# Side-chain changes in a minibinder for a HIT domain-containing protein

A surface that mixes hydrophobic and charged groups poses a chemical problem: a binder must cover the nonpolar patches without stripping water from polar groups and leaving them unpaired. The target here, a HIT domain-containing protein, presents such a surface, with aliphatic and aromatic side chains on its strands and histidines and aspartates in the neighboring loops. The binder is a 72-residue minibinder. All structures and all effects on binding described here come from computation, not experiment.

Target sequence: MIKNGENQYFVKELETGYVVLGDHQYFKGYTIFLCKQHKSELFELENSFKLKFLEEMSLVGEAVYKAFDAEKINYELLGNGDSHLHWRLFPMIAGDIENYGNKGKGPVWCYPMELMYSDSNRPSTTELNALKEKLKTEINKF

Starting binder: RNYSRAIVERGEAIAREVARELLRELGESDSELENAEIEIDYIDFSGYTEEGVLILIFIRFKGEEYIFFRQV

Predicted complex (target, then binder):
Amino acid sequence: MIKNGENQYFVKELETGYVVLGDHQYFKGYTIFLCKQHKSELFELENSFKLKFLEEMSLVGEAVYKAFDAEKINYELLGNGDSHLHWRLFPMIAGDIENYGNKGKGPVWCYPMELMYSDSNRPSTTELNALKEKLKTEINKF
Amino acid sequence: RNYSRAIVERGEAIAREVARELLRELGESDSELENAEIEIDYIDFSGYTEEGVLILIFIRFKGEEYIFFRQV
Repeated sequence: MIKNGENQYFVKELETGYVVLGDHQYFKGYTIFLCKQHKSELFELENSFKLKFLEEMSLVGEAVYKAFDAEKINYELLGNGDSHLHWRLFPMIAGDIENYGNKGKGPVWCYPMELMYSDSNRPSTTELNALKEKLKTEINKF
Repeated sequence: RNYSRAIVERGEAIAREVARELLRELGESDSELENAEIEIDYIDFSGYTEEGVLILIFIRFKGEEYIFFRQV
């Protein structure tokens, strides 16, 4: 039996999106919030859904901040490669990118993508499950 | 973004299977699959490899929309 179609990084379904941990965890707690509508730009969303989507993204950002003791969240909505609306939420802590631009202060793009997405940053199943439980606990407070 | 043929074909196969399962849950015959509109959005979480590709599957059937989340 082929086990395609399940997602081990899935954390929680909200009204407007899916909360998923990133598959590379250099910035521990790196989270993605995937829009539940087939749209590529925020202004394409119906207004009430759009407002709820932005609200839920912010709540997820707060959950990530608290779950992983972040000092700052970097919020990205880019979409140049994969156009579907999705937020990338990077929890940052002092020292994470000490030897990189802006005197190590970030933002996350100061850190080389080839290092961030190296195989050594893929969490084990045990690590992944622990991250998911931490995040789910904070999300469930909303 | 342009994904390899292998990834696209797997995503389409997964989406078709999901649509069949939906129809069974709704009590519909397999022949109703031709009346389901299926759209797939691909997201590569690694950003630069196809090893972490996820899909959102949007199925419209008889005026309702259903959303599914899967890994390719």

Each mutant carries one change in the binder and is compared with the baseline, the best design so far.

## S46L

Replacing the binder's loop residue Ser46 with leucine makes the modelled interaction much weaker. Serine only grazes target Asp23, His24 and Tyr117, and the mutant cannot be placed reliably on the target. A branched hydrocarbon may be too bulky or too nonpolar for these surroundings.

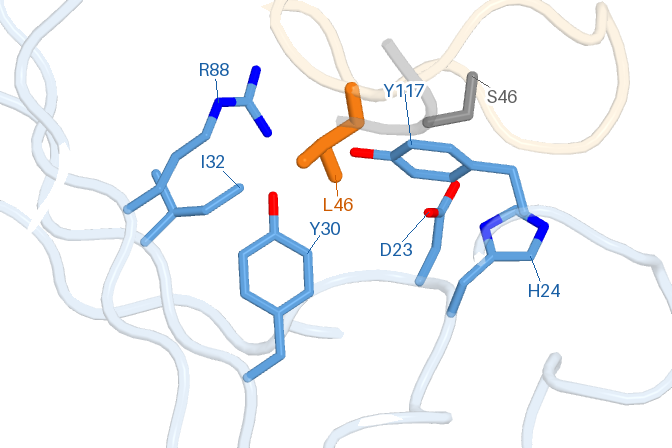
S46L near target Asp23, His24 and Tyr117, with the old side chain in gray, the new one in orange and target residues in blue. These views use one predicted model apiece and draw its polar contacts as dashes; the description keeps to bonds found in a majority of the models.

## S46Y

Tyrosine at the same position is far inferior by the score. Again the binding geometry is uncertain. Tyrosine has a hydroxyl, as serine does, so the two results together suggest that size is the difficulty.

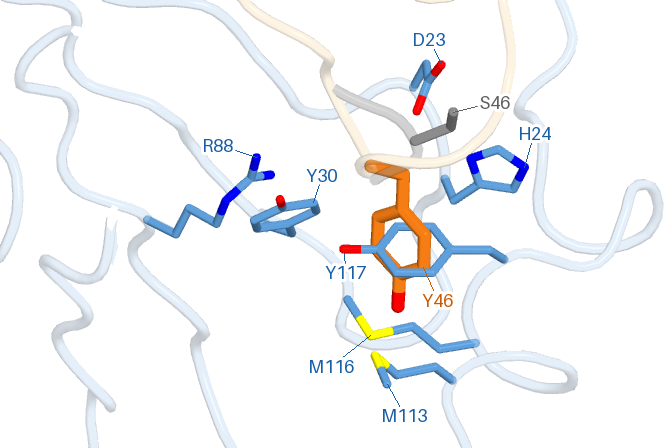
S46Y laid onto the baseline pose, with target Asp23, His24, Met113 and Tyr117.

## S46D

Changing Ser46 to aspartate leaves the modelled interaction about the same. Asp46 rests against target Tyr117 and makes a backbone-mediated hydrogen bond with it, but also brings negative charge close to target Asp23. Elsewhere, binder Phe69 gains contact with target Asn4, and binder Arg70 with target Glu6. Gains and repulsion may cancel, and the baseline keeps serine.

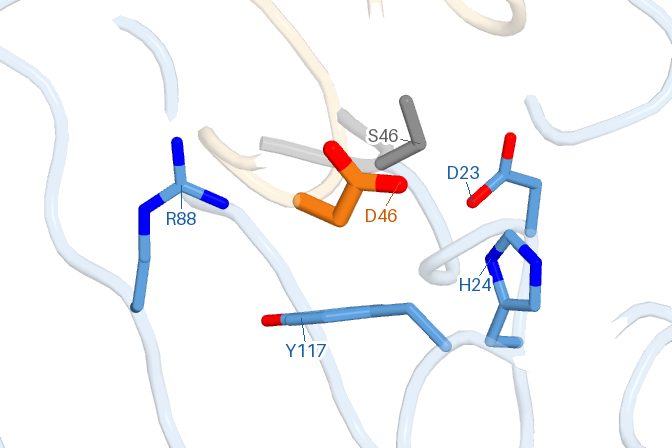
S46D among target Asp23, His24, Arg88 and Tyr117.

## L56W

Tryptophan in place of Leu56, on the binder's second strand, is strongly disfavored by the calculation. Leucine lies against target Tyr18 and His84, whereas the mutant has no dependable docking arrangement. A strand gives a side chain little freedom to move aside, so the large indole probably crowds the interface.

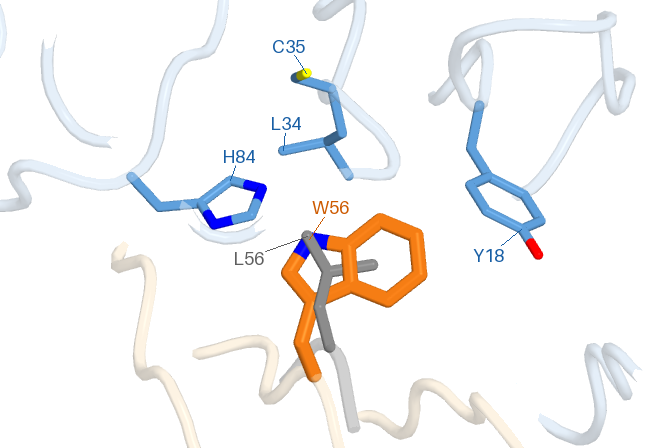
L56W beside target Tyr18, Leu34, Cys35 and His84.

## Y3G

When Tyr3 in the binder's N-terminal loop becomes glycine, the modelled interaction gets much weaker. Tyrosine touches target Asp82 and hydrogen-bonds to it; without it, the binder's placement is uncertain. Both the missing side chain and glycine's flexibility could contribute.

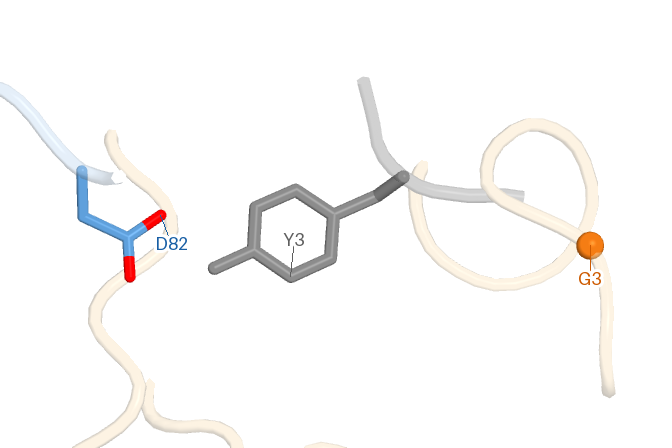
Y3G laid onto the baseline pose, next to target Asp82.

## I43L

Exchanging Ile43 for leucine on the binder's first strand gives a mutant that is inferior by the score. Isoleucine fits against target Leu34, His84 and His86, while the leucine mutant yields no trustworthy complex. Because the two residues are isomers, shape is the likely issue: isoleucine branches at the β carbon, which also suits a strand.

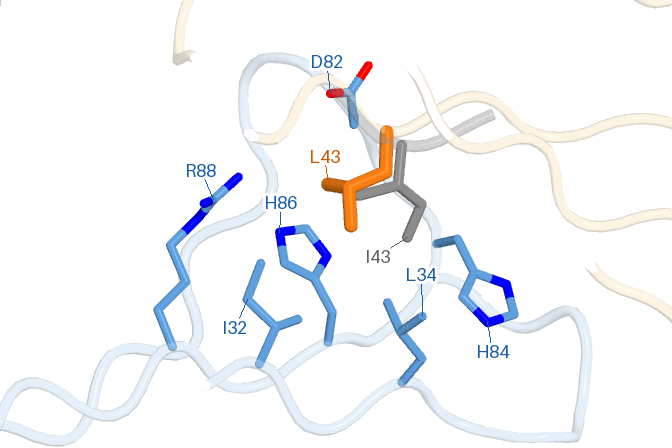
I43L with target Leu34, His84 and His86.

## F58R

The calculation strongly disfavors arginine in place of Phe58 on the binder's second strand. The phenyl ring meets target Lys36, Gln37, His38 and His84, and the mutant has no well-defined position. Polar neighbors can still offer a ring useful packing surfaces, whereas arginine may be repelled by the lysine.

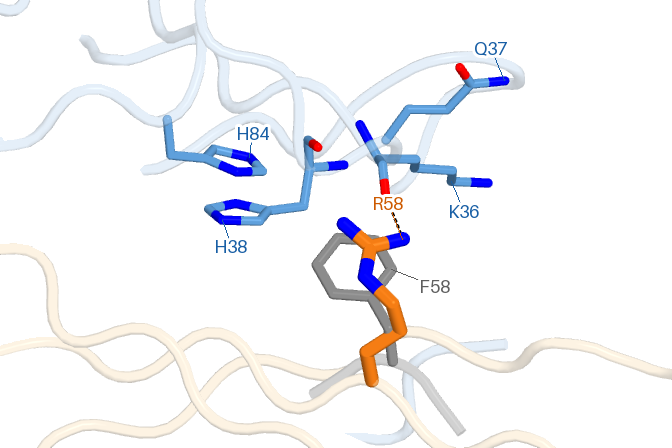
F58R facing target Lys36, Gln37, His38 and His84.

## I14S

With serine replacing Ile14 in the binder's first helix, the modelled interaction gets much weaker. Ile14 has no consistent contact with the target and the mutant cannot be docked with confidence, so contacts do not explain the result. The isoleucine may instead support the binder's own hydrophobic core.

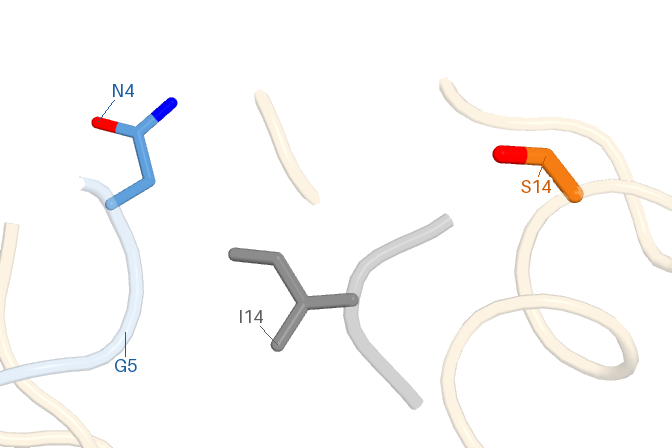
I14S laid onto the baseline pose, with target Asn4 and Gly5.

## V72E

Glutamate in place of the binder's C-terminal Val72 is disfavored by the calculation. Valine makes no lasting contact with the target, yet the mutant's binding mode is uncertain. The interface offers no direct explanation.

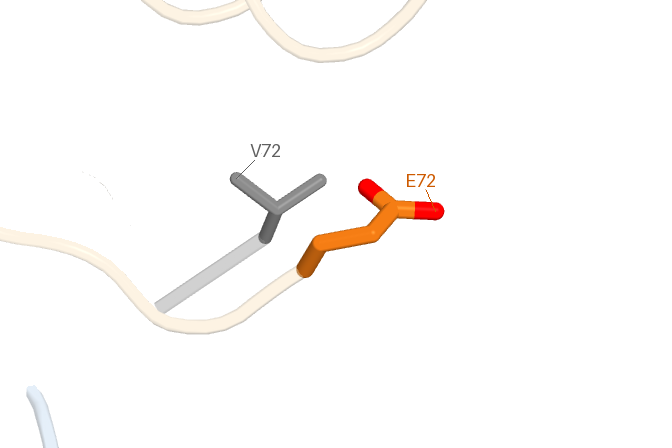
V72E, with no target residue close enough to be drawn.

## Y48R

Changing the binder's loop residue Tyr48 to arginine is roughly neutral by the score. Tyrosine leans on target Met113, while arginine finds no regular partner. That contact apparently contributes little in this design, and the starting binder remains the baseline.

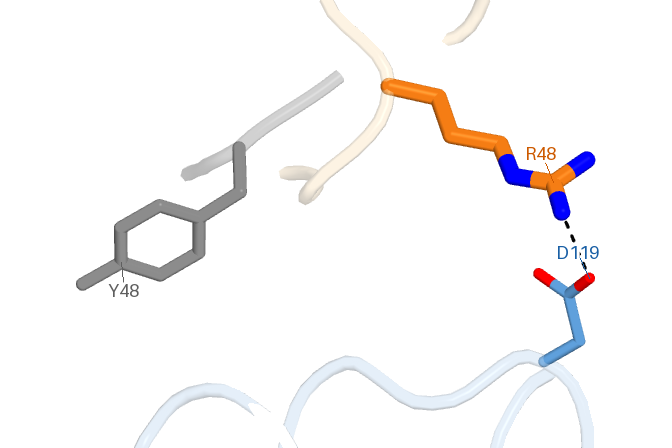
Y48R near target Asp119, with the old binder laid onto the new pose.

## F45L

Replacing the binder's loop residue Phe45 with leucine makes the modelled interaction much stronger. Both residues touch target Asp23 and Ile32 and form a backbone-mediated hydrogen bond with target Arg88. Leucine trades contact with target Val20 for Tyr9 and adds a backbone-mediated bond with target Tyr30. Farther away, binder Glu21 reaches target Ile2, and binder Glu25 meets target Met1 and hydrogen-bonds to its backbone.

The smaller side chain plausibly lets the loop settle into better hydrogen-bonding geometry while still covering nonpolar surface. F45L enters the baseline.

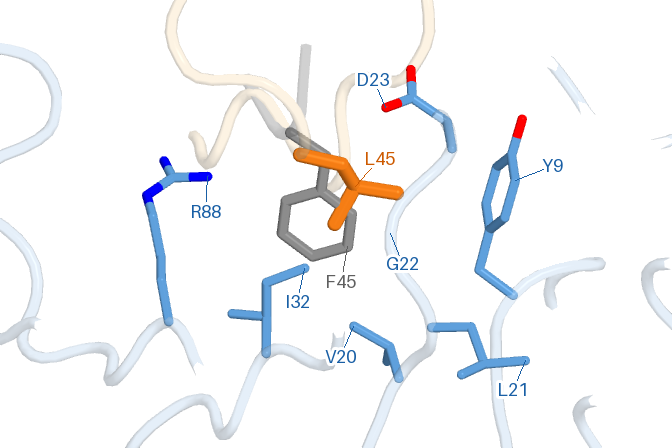
F45L among target Tyr9, Val20, Asp23, Ile32 and Arg88.

## Q71E

Glutamate in place of Gln71, on the binder's third strand, is neither favored nor disfavored by the calculation. Contact with target Asn7 gives way to a hydrogen bond with target Gln8. The trade seems even, and glutamine stays.

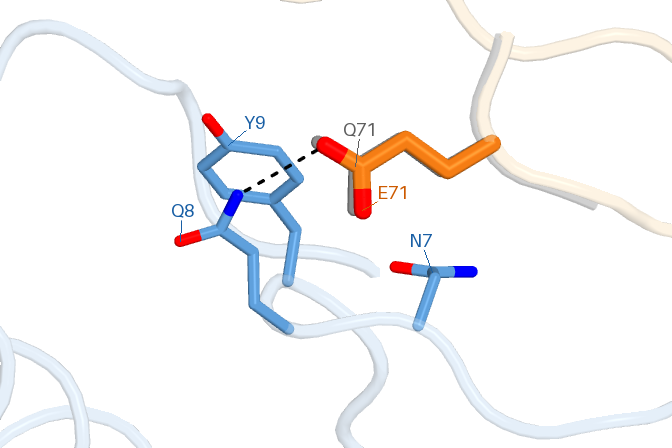
Q71E beside target Asn7, Gln8 and Tyr9.

## L56H with F45L

Histidine in place of binder Leu56 is inferior by the score. It retains contact with target Tyr18 and His84 and even hydrogen-bonds to the latter. However, binder Ile43 loses touch with target His84, and binder Glu25 lets go of target Met1. The new bond probably does not repay the cost of burying a polar ring and disturbing nearby packing.

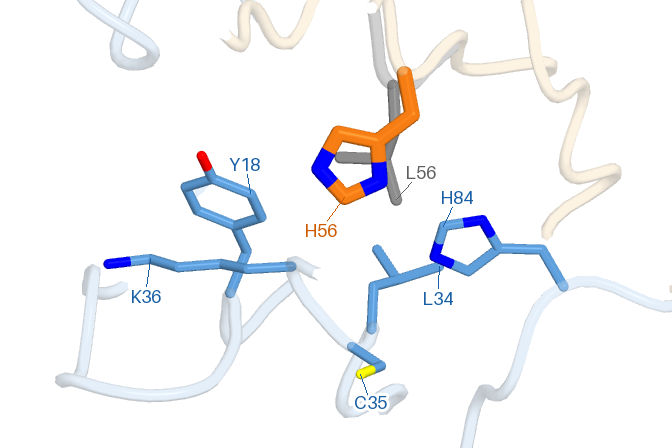
L56H with target Tyr18, Leu34 and His84.

## E51I

The modelled interaction is essentially unchanged when the binder's loop residue Glu51 becomes isoleucine. In this baseline, glutamate forms a salt bridge with target Arg122 and a hydrogen bond with target His24, but lies near the like charge of target Asp119. Isoleucine keeps only packing against that arginine, and binder Glu21 parts from target Ile2. Lost attraction may be balanced by relieved repulsion. Glu51 is retained.

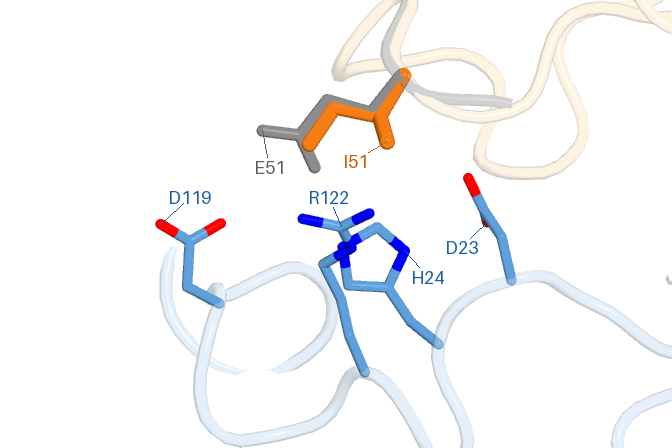
E51I near target His24, Asp119 and Arg122.

## Y48F

Phenylalanine in place of binder Tyr48 is superior by the score. Tyrosine now lies along target Met113, Glu114 and Tyr117, and phenylalanine keeps the methionine and tyrosine contacts. Binder Leu45 gains contact with target Gly22, although binder Glu51 approaches the like charge of target Asp23 and the binder's helix loses its links to target Met1 and Ile2.

A ring without a hydroxyl may be easier to bury against this helical surface. If tyrosine's packing only just repays its loss of water, that would also fit the neutral result for arginine. Y48F is carried forward.

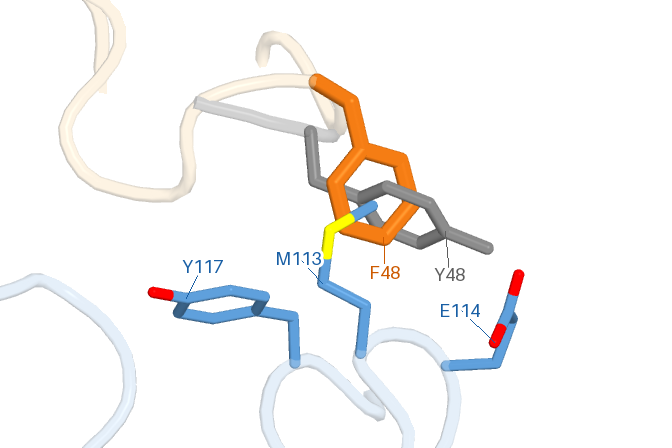
Y48F against target Met113, Glu114 and Tyr117.

## D44S

When Asp44 on the binder's first strand becomes serine, the modelled interaction gets weaker. The backbone-mediated hydrogen bonds with target Asp82 and Arg88 persist, like-charge encounters with target Asp23 disappear, and binder Ser46 gains a backbone-mediated bond with target Tyr117. These effects do not explain the decline. The cost may lie elsewhere, since binder Leu45 leaves target Gly22 and binder Glu51 loses its hydrogen bond to target His24. Aspartate stays.

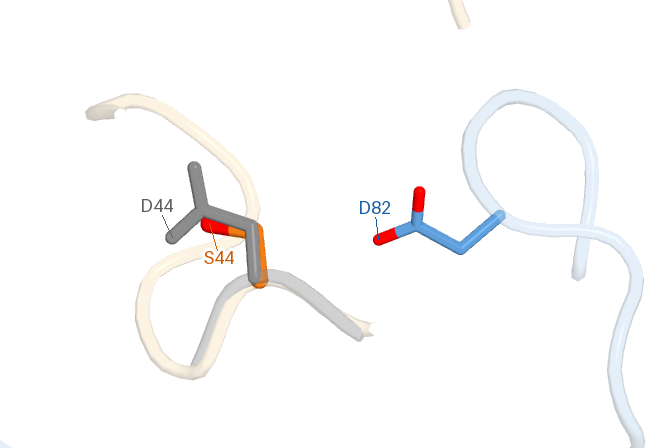
D44S next to target Asp82.

## F69L

The calculation favors leucine in place of Phe69 on the binder's third strand. Phenylalanine touches target Phe10, Tyr18 and Val20, whereas leucine sits against target Tyr18 and Leu34. Binder Ile67 gains a backbone-mediated hydrogen bond with target Tyr18, and binder Phe48 and Thr49 reach target Glu114 and His24, respectively, though binder Leu45 loses target Gly22. The smaller side chain may let the strand seat more closely. F69L joins the baseline.

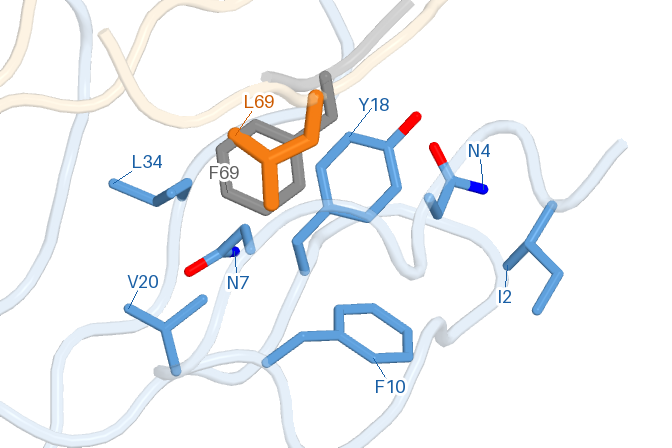
F69L among target Phe10, Tyr18, Val20 and Leu34.

## L56H with F45L, Y48F and F69L

On this baseline, changing binder Leu56 to histidine is far inferior by the score. Leucine now contacts target Tyr18, Leu34 and His84; histidine keeps only Tyr18 and hydrogen-bonds to the backbone of target Cys35. Target His84 also loses its hydrogen bond with binder Asp41 and its contact with binder Phe58. Binder Phe48 leaves target Glu114, while binder Glu51 gains packing with target His24.

The penalty is larger than before, perhaps because a more closely fitted interface has less room to accommodate a polar ring. Leucine stays.

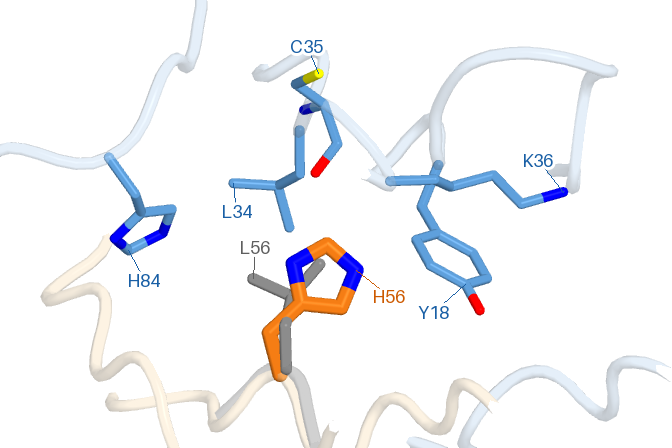
L56H beside target Tyr18, Leu34, Cys35 and His84.

## F45L, Y48F and F69L together

The best design of the series combines F45L, Y48F and F69L. Its modelled interaction is much stronger than that of the starting binder, and its interface is predicted with confidence.

Final binder: RNYSRAIVERGEAIAREVARELLRELGESDSELENAEIEIDYIDLSGFTEEGVLILIFIRFKGEEYIFLRQV

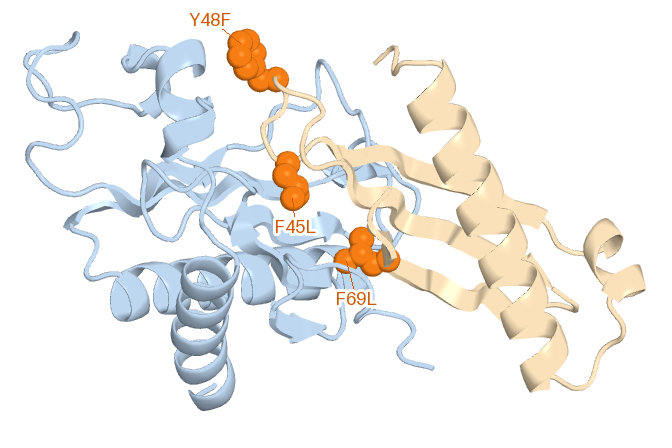
The whole final complex, with the target in pale blue, the binder in pale orange and side chains that differ from the start as orange spheres.

The predictions favor a closely fitted hydrophobic face on the binder's strands: β-branched Ile43 and aliphatic Leu56 against target Leu34 and His84, and aromatic Phe58 beside target Lys36 and His38. Leucine is preferred to phenylalanine at binder positions 45 and 69, while phenylalanine is preferred to tyrosine at position 48, by target Met113 and Tyr117. Around this face, they favor keeping binder Tyr3 for target Asp82, along with binder Asp44 and a small polar residue at position 46. Binder positions 51 and 71 tolerate the alternatives tried.

The calculations argue against bulk at binder position 46, a large or polar ring at 56 and arginine at 58. They also favor leaving binder Ile14 and Val72 hydrophobic, even though neither consistently touches the target.